Let's begin with a tryptophan. It sits on a helix of our target, LYR motif-containing protein 2 from Neoptera, and offers its broad, flat ring to a nanobody of 123 residues.

Here is the target: MSSKIPKNAMSLKQFMVHQEVLKLYRNFFRSLREVESPSDRQQLQKWVQADFRKYKHETDEVTIRNLIVNGERALKELRQSLALSRS

And here is the starting nanobody: EVQLLESGGGEVQPGGSLRLSCAASGFTFSRAAMSWYRQAPGKQREWVSTINFFGSTYYAESVKGRFTISRDNAKNTLYLQMSSLRAEDTAVYYCAKIVFPDDFRSVSGADYWGQGTLVTVKP

A model of the two together, with the target as the first chain:
């Protein structure tokens, strides 16, 4: 669509993909509660927040899809790491 | 204990390419944010690039579009692919583990450093 759309407006498709990113962010925060070291937990939480801030206004679909894929991989790796540390 | 060992430095002509590696041990690499910094002769150490545990990448403006940071969590290895190298890229390059995410663009954001690898871009 043309550039006449206000830059703070979001298409329905962009909105739906952005909601998937928010869901991923919330799932990360939930899993990070299980990190025992408060210092480690805080560091990881800050990176999740920084990543969200970096991409929250992203409109390029390929970039957003890569963010989701990478985030899902990282969440899986985090959960596996937490499971191993608990034995 | 945290250990970081850089390699891949050398001499290169302007416009050339090099790939730096950093072998990491002593911590859970997949949970760490990792950075490259550099220090040119007579200058302060400066931030070059960061990759966080998501795989999201950040670059200093001076290297954006020419350098690519990456990681291989299975090999506990951080990489920096450098291309279109210029004389001003001549420096000792350091691998670093980021401890303070709010300060990752400054040297105070890192707590653990490698010994560095020298990159020389000939005039």
């Amino acid at each position: 669509m043309s550039s006449k759309i206000p830059k703070n407006a979001m298409s329905l498709k962009q909105f739906m993909v952005h909601q998937e990113v928010l869901k991923l962010y919330r799932n990360f925060f939930r899993s990070l509660r299980e990190v025992e070291s408060p210092s480690d937990r805080q560091q990881l939480q800050k990176w999740v927040q920084a990543d969200f801030r970096k991409y929250k206004h992203e409109t390029d679909e390929v970039t957003i899809r890569n963010l989701i894929v990478n985030g899902e991989r990282a969440l899986k790796e985090l959960r596996q790491s937490l499971a191993l540390s608990r034995s | 204990e945290v250990q970081l060992l850089e390699s891949g430095g050398g001499e290169v002509q302007p416009g050339g390419s090099l790939r730096l590696s950093c072998a990491a041990s002593g911590f859970t690499f997949s949970r760490a944010a990792m950075s490259w910094y550099r220090q040119a002769p007579g200058k302060q150490r400066e931030w070059v690039s960061t990759i966080n545990f998501f795989g999201s990448t950040y670059y200093a403006e001076s290297v954006k579009g020419r350098f690519t940071i990456s990681r291989d969590n299975a090999k506990n290895t951080l990489y920096l692919q450098m291309s279109s190298l210029r004389a001003e890229d001549t420096a000792v390059y350091y691998c670093a583990k980021i401890v303070f995410p709010d300060d990752f663009r400054s040297v105070s954001g890192a707590d653990y450093w490698g010994q560095g690898t020298l990159v020389t871009v000939k005039p």

Every structure and binding outcome I describe comes from a computational prediction, and none has been measured. Residues are numbered sequentially along each chain, with no antibody numbering scheme.

Our tryptophan is the target's Trp47, and all three binding loops of the nanobody reach it, including Ala33 in CDR1, Asn52 and Tyr58 in CDR2, and Pro101 and Phe104 in CDR3. Nearby, the binder's Phe53 and Phe54 lie against target Phe28 and Val48, while CDR2 makes hydrogen bonds to target Asp51. We compare each variant with the best design so far, which I call the working design.

## Serine 30 to lysine

We change serine 30 to lysine in CDR1, and against the starting design, predicted binding is worse. Ser30 has no consistent contact with the target, yet with lysine there the binder cannot be placed with confidence. The contacts don't explain this, and we keep serine.

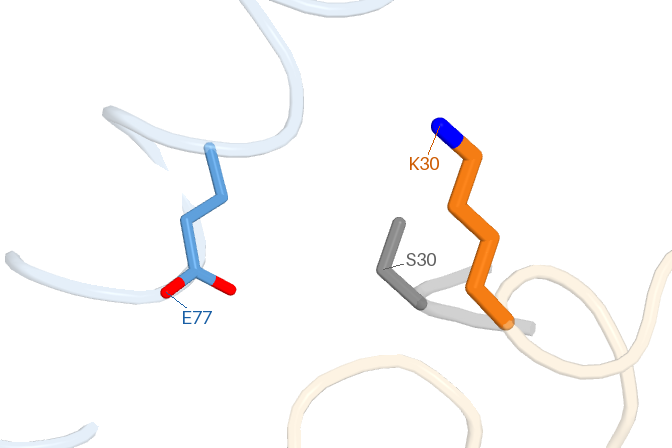
Serine 30 to lysine is shown near target Glu77, with the old side chain in gray, the new one in orange and target residues in blue. These views use one predicted model apiece and draw its polar contacts as dashes; the description keeps to bonds found in a majority of the models.

## Serine 56 to glycine

Carrying serine 56 to glycine in CDR2, the binder is predicted to form a weaker interaction than the working design does. Ser56 makes a hydrogen bond to target Asp51, and the variant has no reliable bound arrangement. Glycine removes the hydroxyl and loosens the backbone, and either could account for the loss. Serine stays.

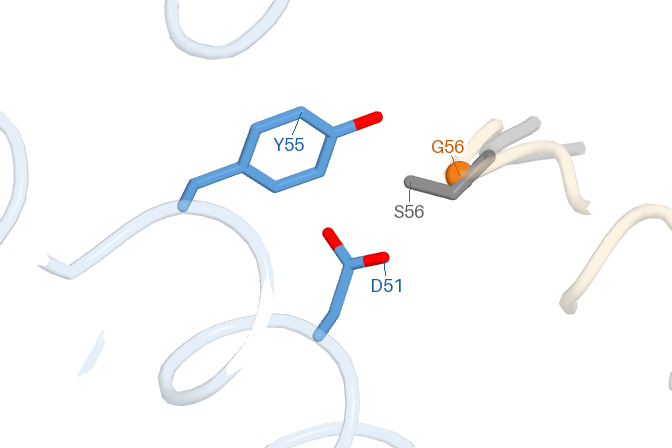
Serine 56 to glycine is shown with target Asp51 and Tyr55.

## Threonine 28 to tyrosine, valine 99 to threonine

We set a variant with threonine 28 to tyrosine and valine 99 to threonine against the working design, and its computed binding is superior. In CDR1, Thr28 only grazes target Ser81, while the longer tyrosine grazes Ser85 as well. In CDR3, residue 99 brushes target Gln43 both before and after. These small differences don't tell us which substitution helps, and we carry both forward.

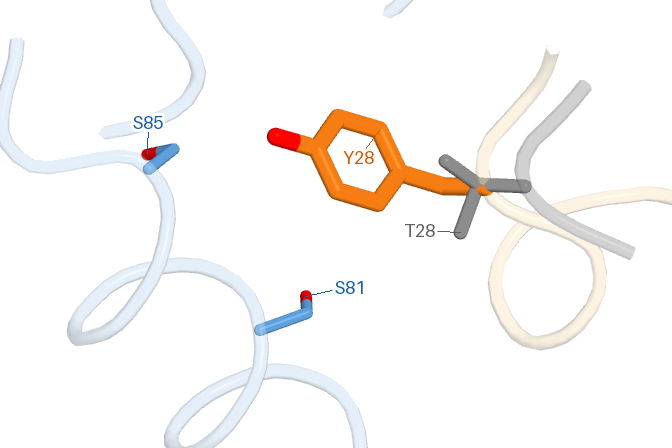
Threonine 28 to tyrosine is shown with target Ser81 and Ser85.

## Tyrosine 58 to leucine, aspartate 102 to glutamate

In the presence of tyrosine 58 to leucine and aspartate 102 to glutamate, modelled binding appears greatly diminished. Tyr58 in CDR2 rests against target Trp47 and Lys54, and Asp102 in CDR3 forms a salt bridge with target Lys46. With both changed, no dependable complex emerges. Leucine gives up the aromatic ring, while glutamate keeps the charge but holds it farther out. This variant cannot separate those effects, and we take neither substitution.

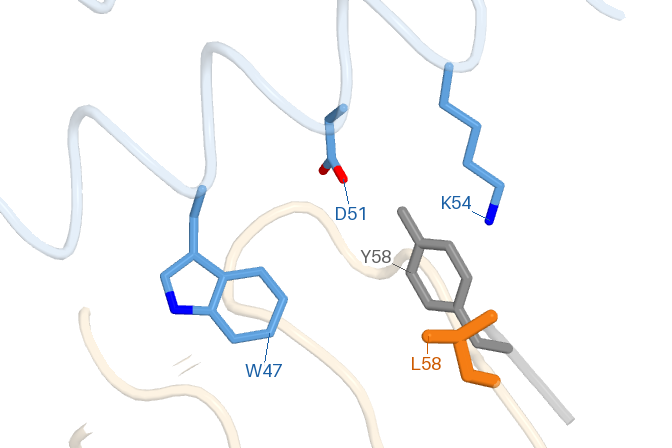
Tyrosine 58 to leucine is shown with target Trp47, Asp51 and Lys54.

## Proline 101 to alanine

Now we take proline 101 to alanine in CDR3, and relative to the working design, the prediction is better. Proline lies against target Gln43, Lys46 and Trp47. Alanine keeps the contact with Trp47 and makes a backbone hydrogen bond to Gln43. Unlike proline, it has a backbone NH and no ring restraining it, which may let the loop settle into that bond.

Elsewhere, binder Tyr28 now sits against target Ser85, and framework Asn73 against target Glu77. Binder Arg31 leaves target Leu44 and lies against Ser81, so the benefit may be spread across the interface. Alanine joins the working design.

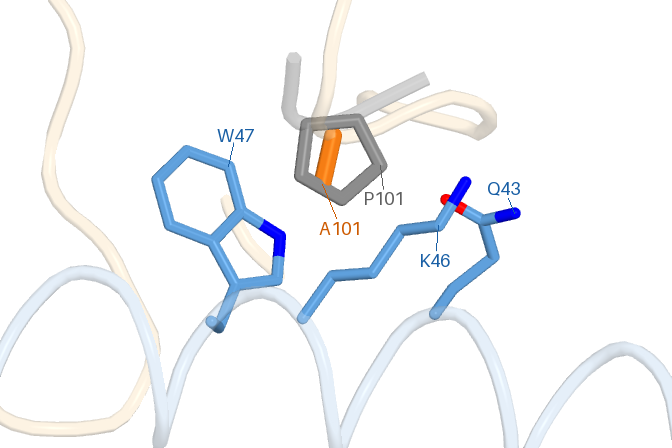
Proline 101 to alanine is shown with target Gln43, Lys46 and Trp47.

## Threonine 57 to glutamate

Carrying threonine 57 to glutamate in CDR2, the binder has a predicted interaction that roughly matches the working design's. Thr57 skims target Lys54. Glu57 makes a backbone hydrogen bond to it, and binder Tyr58 gains a hydrogen bond to target Asp51. You might expect glutamate and lysine to form a salt bridge, but none appears. With no clear advantage, we keep threonine.

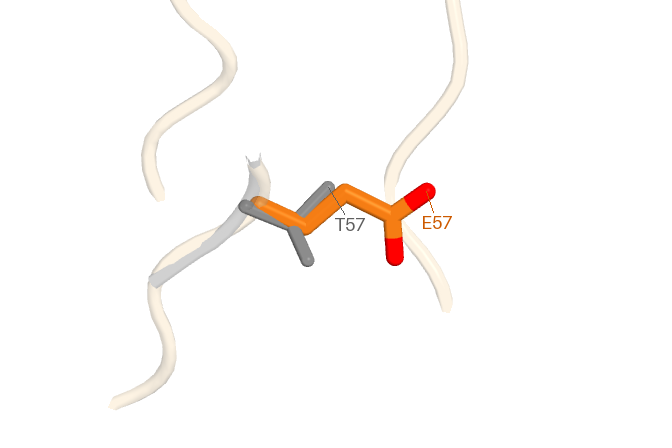
Threonine 57 to glutamate is shown with no target residue close enough to draw.

## Threonine 99 to valine

The threonine 99 to valine variant is set against the working design, and its predicted binding is inferior. Either residue only brushes target Gln43, and binder Thr57 even gains a backbone hydrogen bond to target Lys54, so the contacts offer no explanation. Still, this undoes half of our earlier pair and suggests that Thr99 contributes in its own right. We keep it.

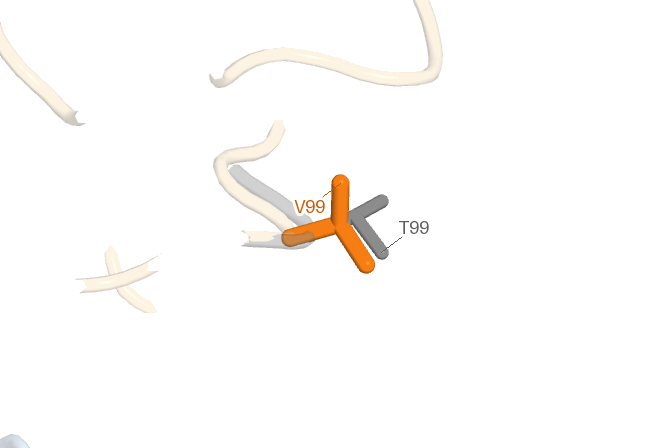
Threonine 99 to valine is shown with no target residue near enough to include.

## Phenylalanine 53 to glutamate, tyrosine 58 to arginine

With phenylalanine 53 to glutamate and tyrosine 58 to arginine, both in CDR2, computed binding appears sharply diminished. Phe53 nestles among target Phe28, Leu44 and Trp47, and Tyr58 also leans on Trp47. The variant finds no convincing placement. Putting charges against this largely nonpolar surface is probably costly, though we can't divide the blame. Both rings stay.

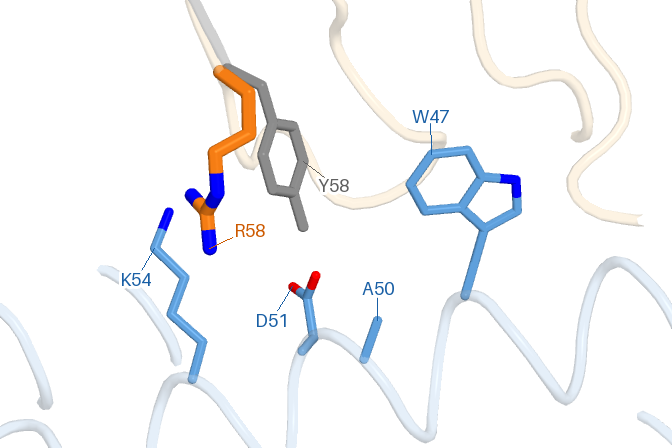
Tyrosine 58 to arginine is shown with target Trp47, Ala50, Asp51 and Lys54, the variant laid onto the earlier design's pose.

## Alanine 33 to tryptophan

Next is alanine 33 to tryptophan in CDR1, and compared with the working design, predicted binding is far worse. Alanine's methyl group sits directly against target Trp47, and after the substitution the binder's position becomes uncertain. Two tryptophans can stack, but they need room, and this spot probably has too little. We retain alanine.

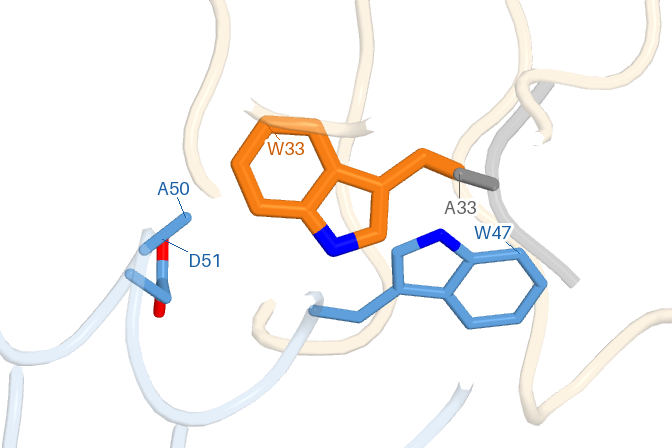
Alanine 33 to tryptophan is shown with target Trp47, Ala50 and Asp51.

## Asparagine 52 to glycine

Carrying asparagine 52 to glycine in CDR2, the binder is expected to interact far more weakly than the working design. Asn52 both lies against target Trp47 and hydrogen-bonds to Asp51, whereas glycine hardly reaches either.

The effects spread. Binder Tyr58 comes off Trp47, Tyr28 comes off target Ser85, and Ala101 loses its bond to target Gln43. New contacts form from binder Thr57, Tyr58 and Phe100 to target Lys54, Asp51 and Gln43 respectively, but they don't appear to compensate. I infer that asparagine helps organize the interface around it, and it stays.

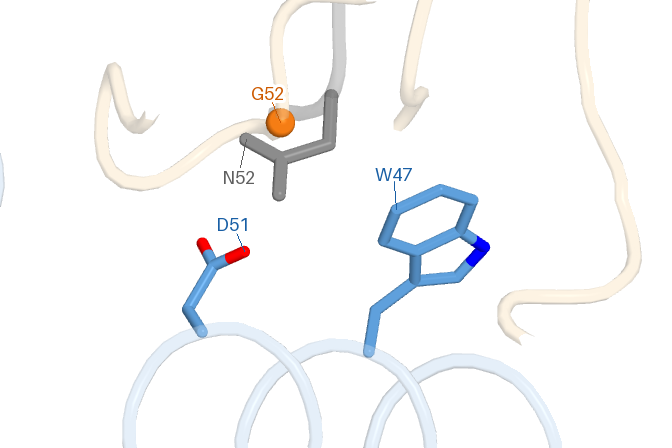
Asparagine 52 to glycine is shown with target Trp47 and Asp51.

## Arginine 31 to leucine

We set the arginine 31 to leucine variant against the working design, and its modelled binding is inferior. Arg31, in CDR1, lies along target Leu78 and Ser81 and hydrogen-bonds to both the side chain and backbone of Ser81. Leucine keeps only the contact with Leu78. Meanwhile, target Glu77 gains packing from binder Ser30 and loses it from Asn73. Leucine's side chain cannot donate hydrogen bonds, which is the likely cost, and we keep arginine.

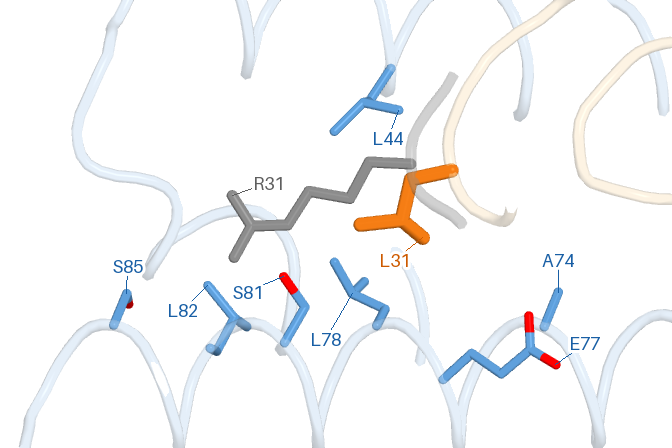
Arginine 31 to leucine is shown with target residues including Glu77, Leu78 and Ser81.

## Tyrosine 58 to leucine, threonine 99 to leucine

In the presence of tyrosine 58 to leucine and threonine 99 to leucine, predicted binding appears much diminished. Beforehand, Tyr58 rests on target Trp47 and Thr99 just reaches target Gln43; afterward, there is no trustworthy complex to inspect. Suspicion falls on Leu58, shared with an earlier unfavorable pair, but a nonpolar residue at 99 has also cost us before. Neither substitution is kept.

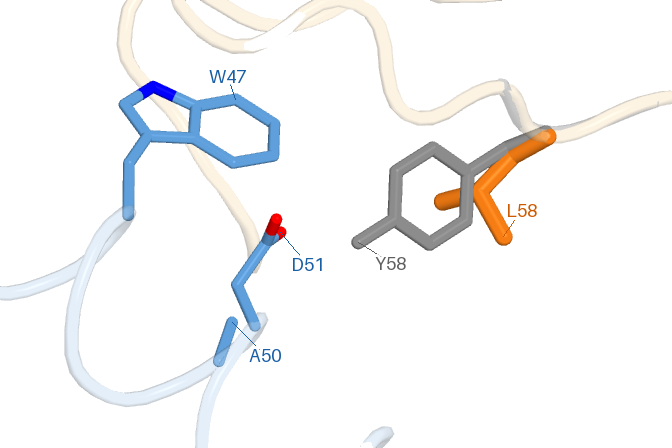
Tyrosine 58 to leucine is shown with target Trp47, Ala50 and Asp51, the variant laid onto the earlier design's pose.

## Alanine 101 to serine

We change alanine 101 to serine, and against the working design, the computed result is far worse. Alanine touches target Trp47 and bonds through its backbone to Gln43, while serine holds no lasting contact. CDR3 appears to shift: its Ile98 now meets Trp47, its Thr99 and Phe100 engage Gln43, and its Asp102 loses both packing and salt bridge with target Lys46. A hydroxyl may be poorly accommodated beside the tryptophan, displacing the loop. Alanine remains.

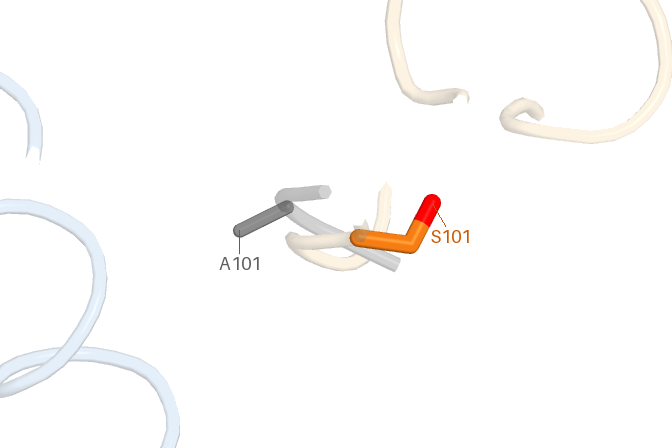
Alanine 101 to serine is shown with the old binder laid onto the new pose and no target residue close enough to draw.

## Arginine 31 to glycine

Carrying arginine 31 to glycine, the binder forms a far weaker predicted interaction than the working design. Glycine has no side chain to replace arginine's contacts with target Leu78 and Ser81, and the bound arrangement is left in doubt. Leucine, which still touches Leu78, costs less, so arginine's packing and its hydrogen bonds probably both matter. Arginine stays.

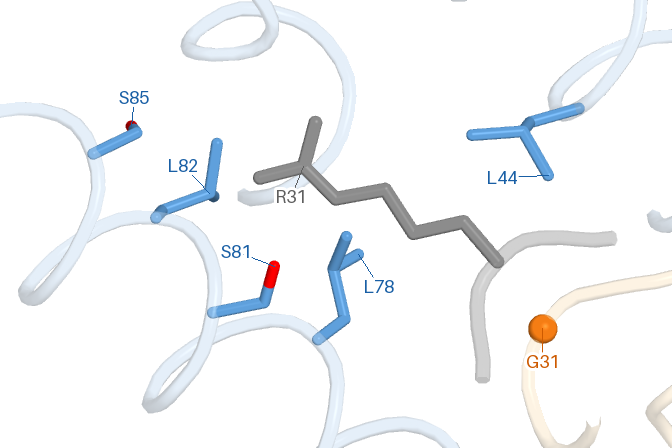
Arginine 31 to glycine is shown with target Leu44, Leu78, Ser81, Leu82 and Ser85.

## Tyrosine 58 to leucine

The variant with tyrosine 58 to leucine alone is set against the working design, and its predicted binding is far inferior. Without the tyrosine ring on target Trp47, the binder has no well-defined placement. A branched side chain seems a poor stand-in for a flat aromatic one here, and we keep tyrosine. This substitution could account for both pairs that contain it, leaving the effects of Glu102 and Leu99 unresolved.

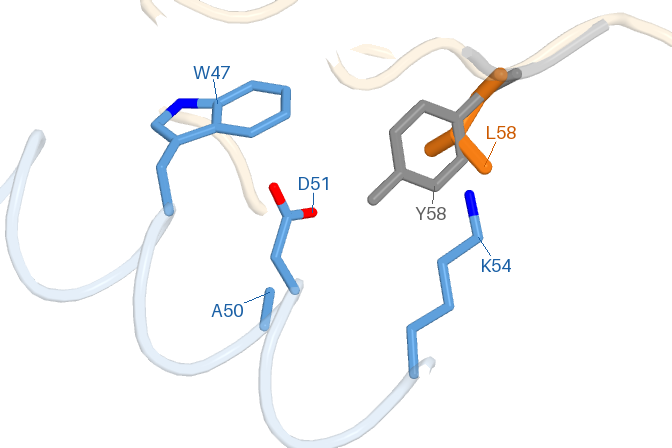
Tyrosine 58 to leucine is shown with target Trp47, Ala50, Asp51 and Lys54.

## Phenylalanine 54 to isoleucine

In the presence of phenylalanine 54 to isoleucine in CDR2, modelled binding appears enhanced. Phe54 lies against target Phe28, Val48, Asp51 and Gly71, with a backbone hydrogen bond to Arg73. Isoleucine keeps Phe28, Val48 and Asp51, trades Gly71 for Ala74, and gives up that bond.

Next door, binder Ser56 gains a hydrogen bond to target Tyr55, and Thr57 a backbone bond to target Lys54. The smaller hydrophobic side chain may let the loop seat more comfortably. We carry isoleucine forward.

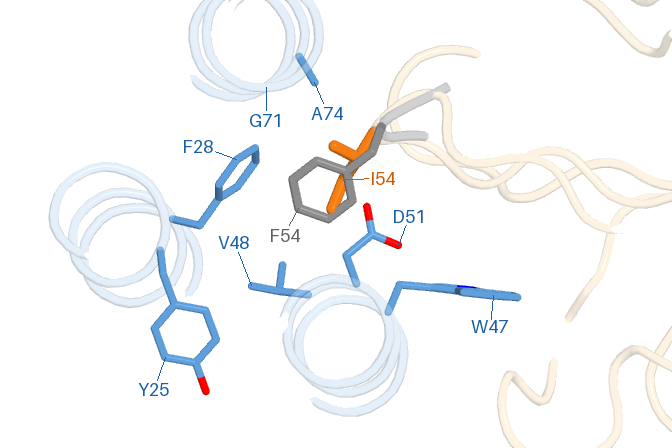
Phenylalanine 54 to isoleucine is shown with target residues including Phe28, Val48, Asp51, Gly71 and Ala74.

## What this target wants

That brings us to the best design of the series: EVQLLESGGGEVQPGGSLRLSCAASGFYFSRAAMSWYRQAPGKQREWVSTINFIGSTYYAESVKGRFTISRDNAKNTLYLQMSSLRAEDTAVYYCAKITFADDFRSVSGADYWGQGTLVTVKP

It carries threonine 28 to tyrosine, phenylalanine 54 to isoleucine, valine 99 to threonine and proline 101 to alanine. Its predicted binding is far better than the starting design's, and its interface is modelled with confidence.

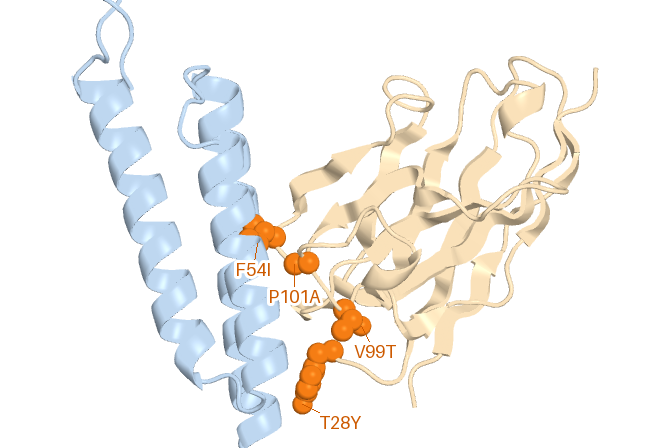
The whole final complex is shown with the target in pale blue, the binder in pale orange and the side chains that differ from the start as orange spheres.

So what should you take away? The predictions favor a binder that closely surrounds target Trp47, with small alanines at 33 and 101, an aromatic tyrosine at 58, and an asparagine at 52 that also bonds to target Asp51. The binder's Phe53 and Phe104 complete that enclosure, though neither is tested alone. Against target Phe28 and Val48, the favored side chains are hydrophobic, with isoleucine preferred to phenylalanine at 54.

Around this core, the predictions favor polar partners: binder Ser56 for target Asp51 and Tyr55, and binder Arg31 for target Ser81. The best design also keeps the salt bridge from its Asp102 to target Lys46. Serine at 30 and threonine at 99 are preferred for reasons the contacts don't reveal.

Finally, the predictions advise against bulk at 33, serine or proline at 101, leucine at 58, and charges at 53 and 58 together. They also disfavor glycine at 31, 52 and 56, where the side chains supply hydrogen bonds to the target.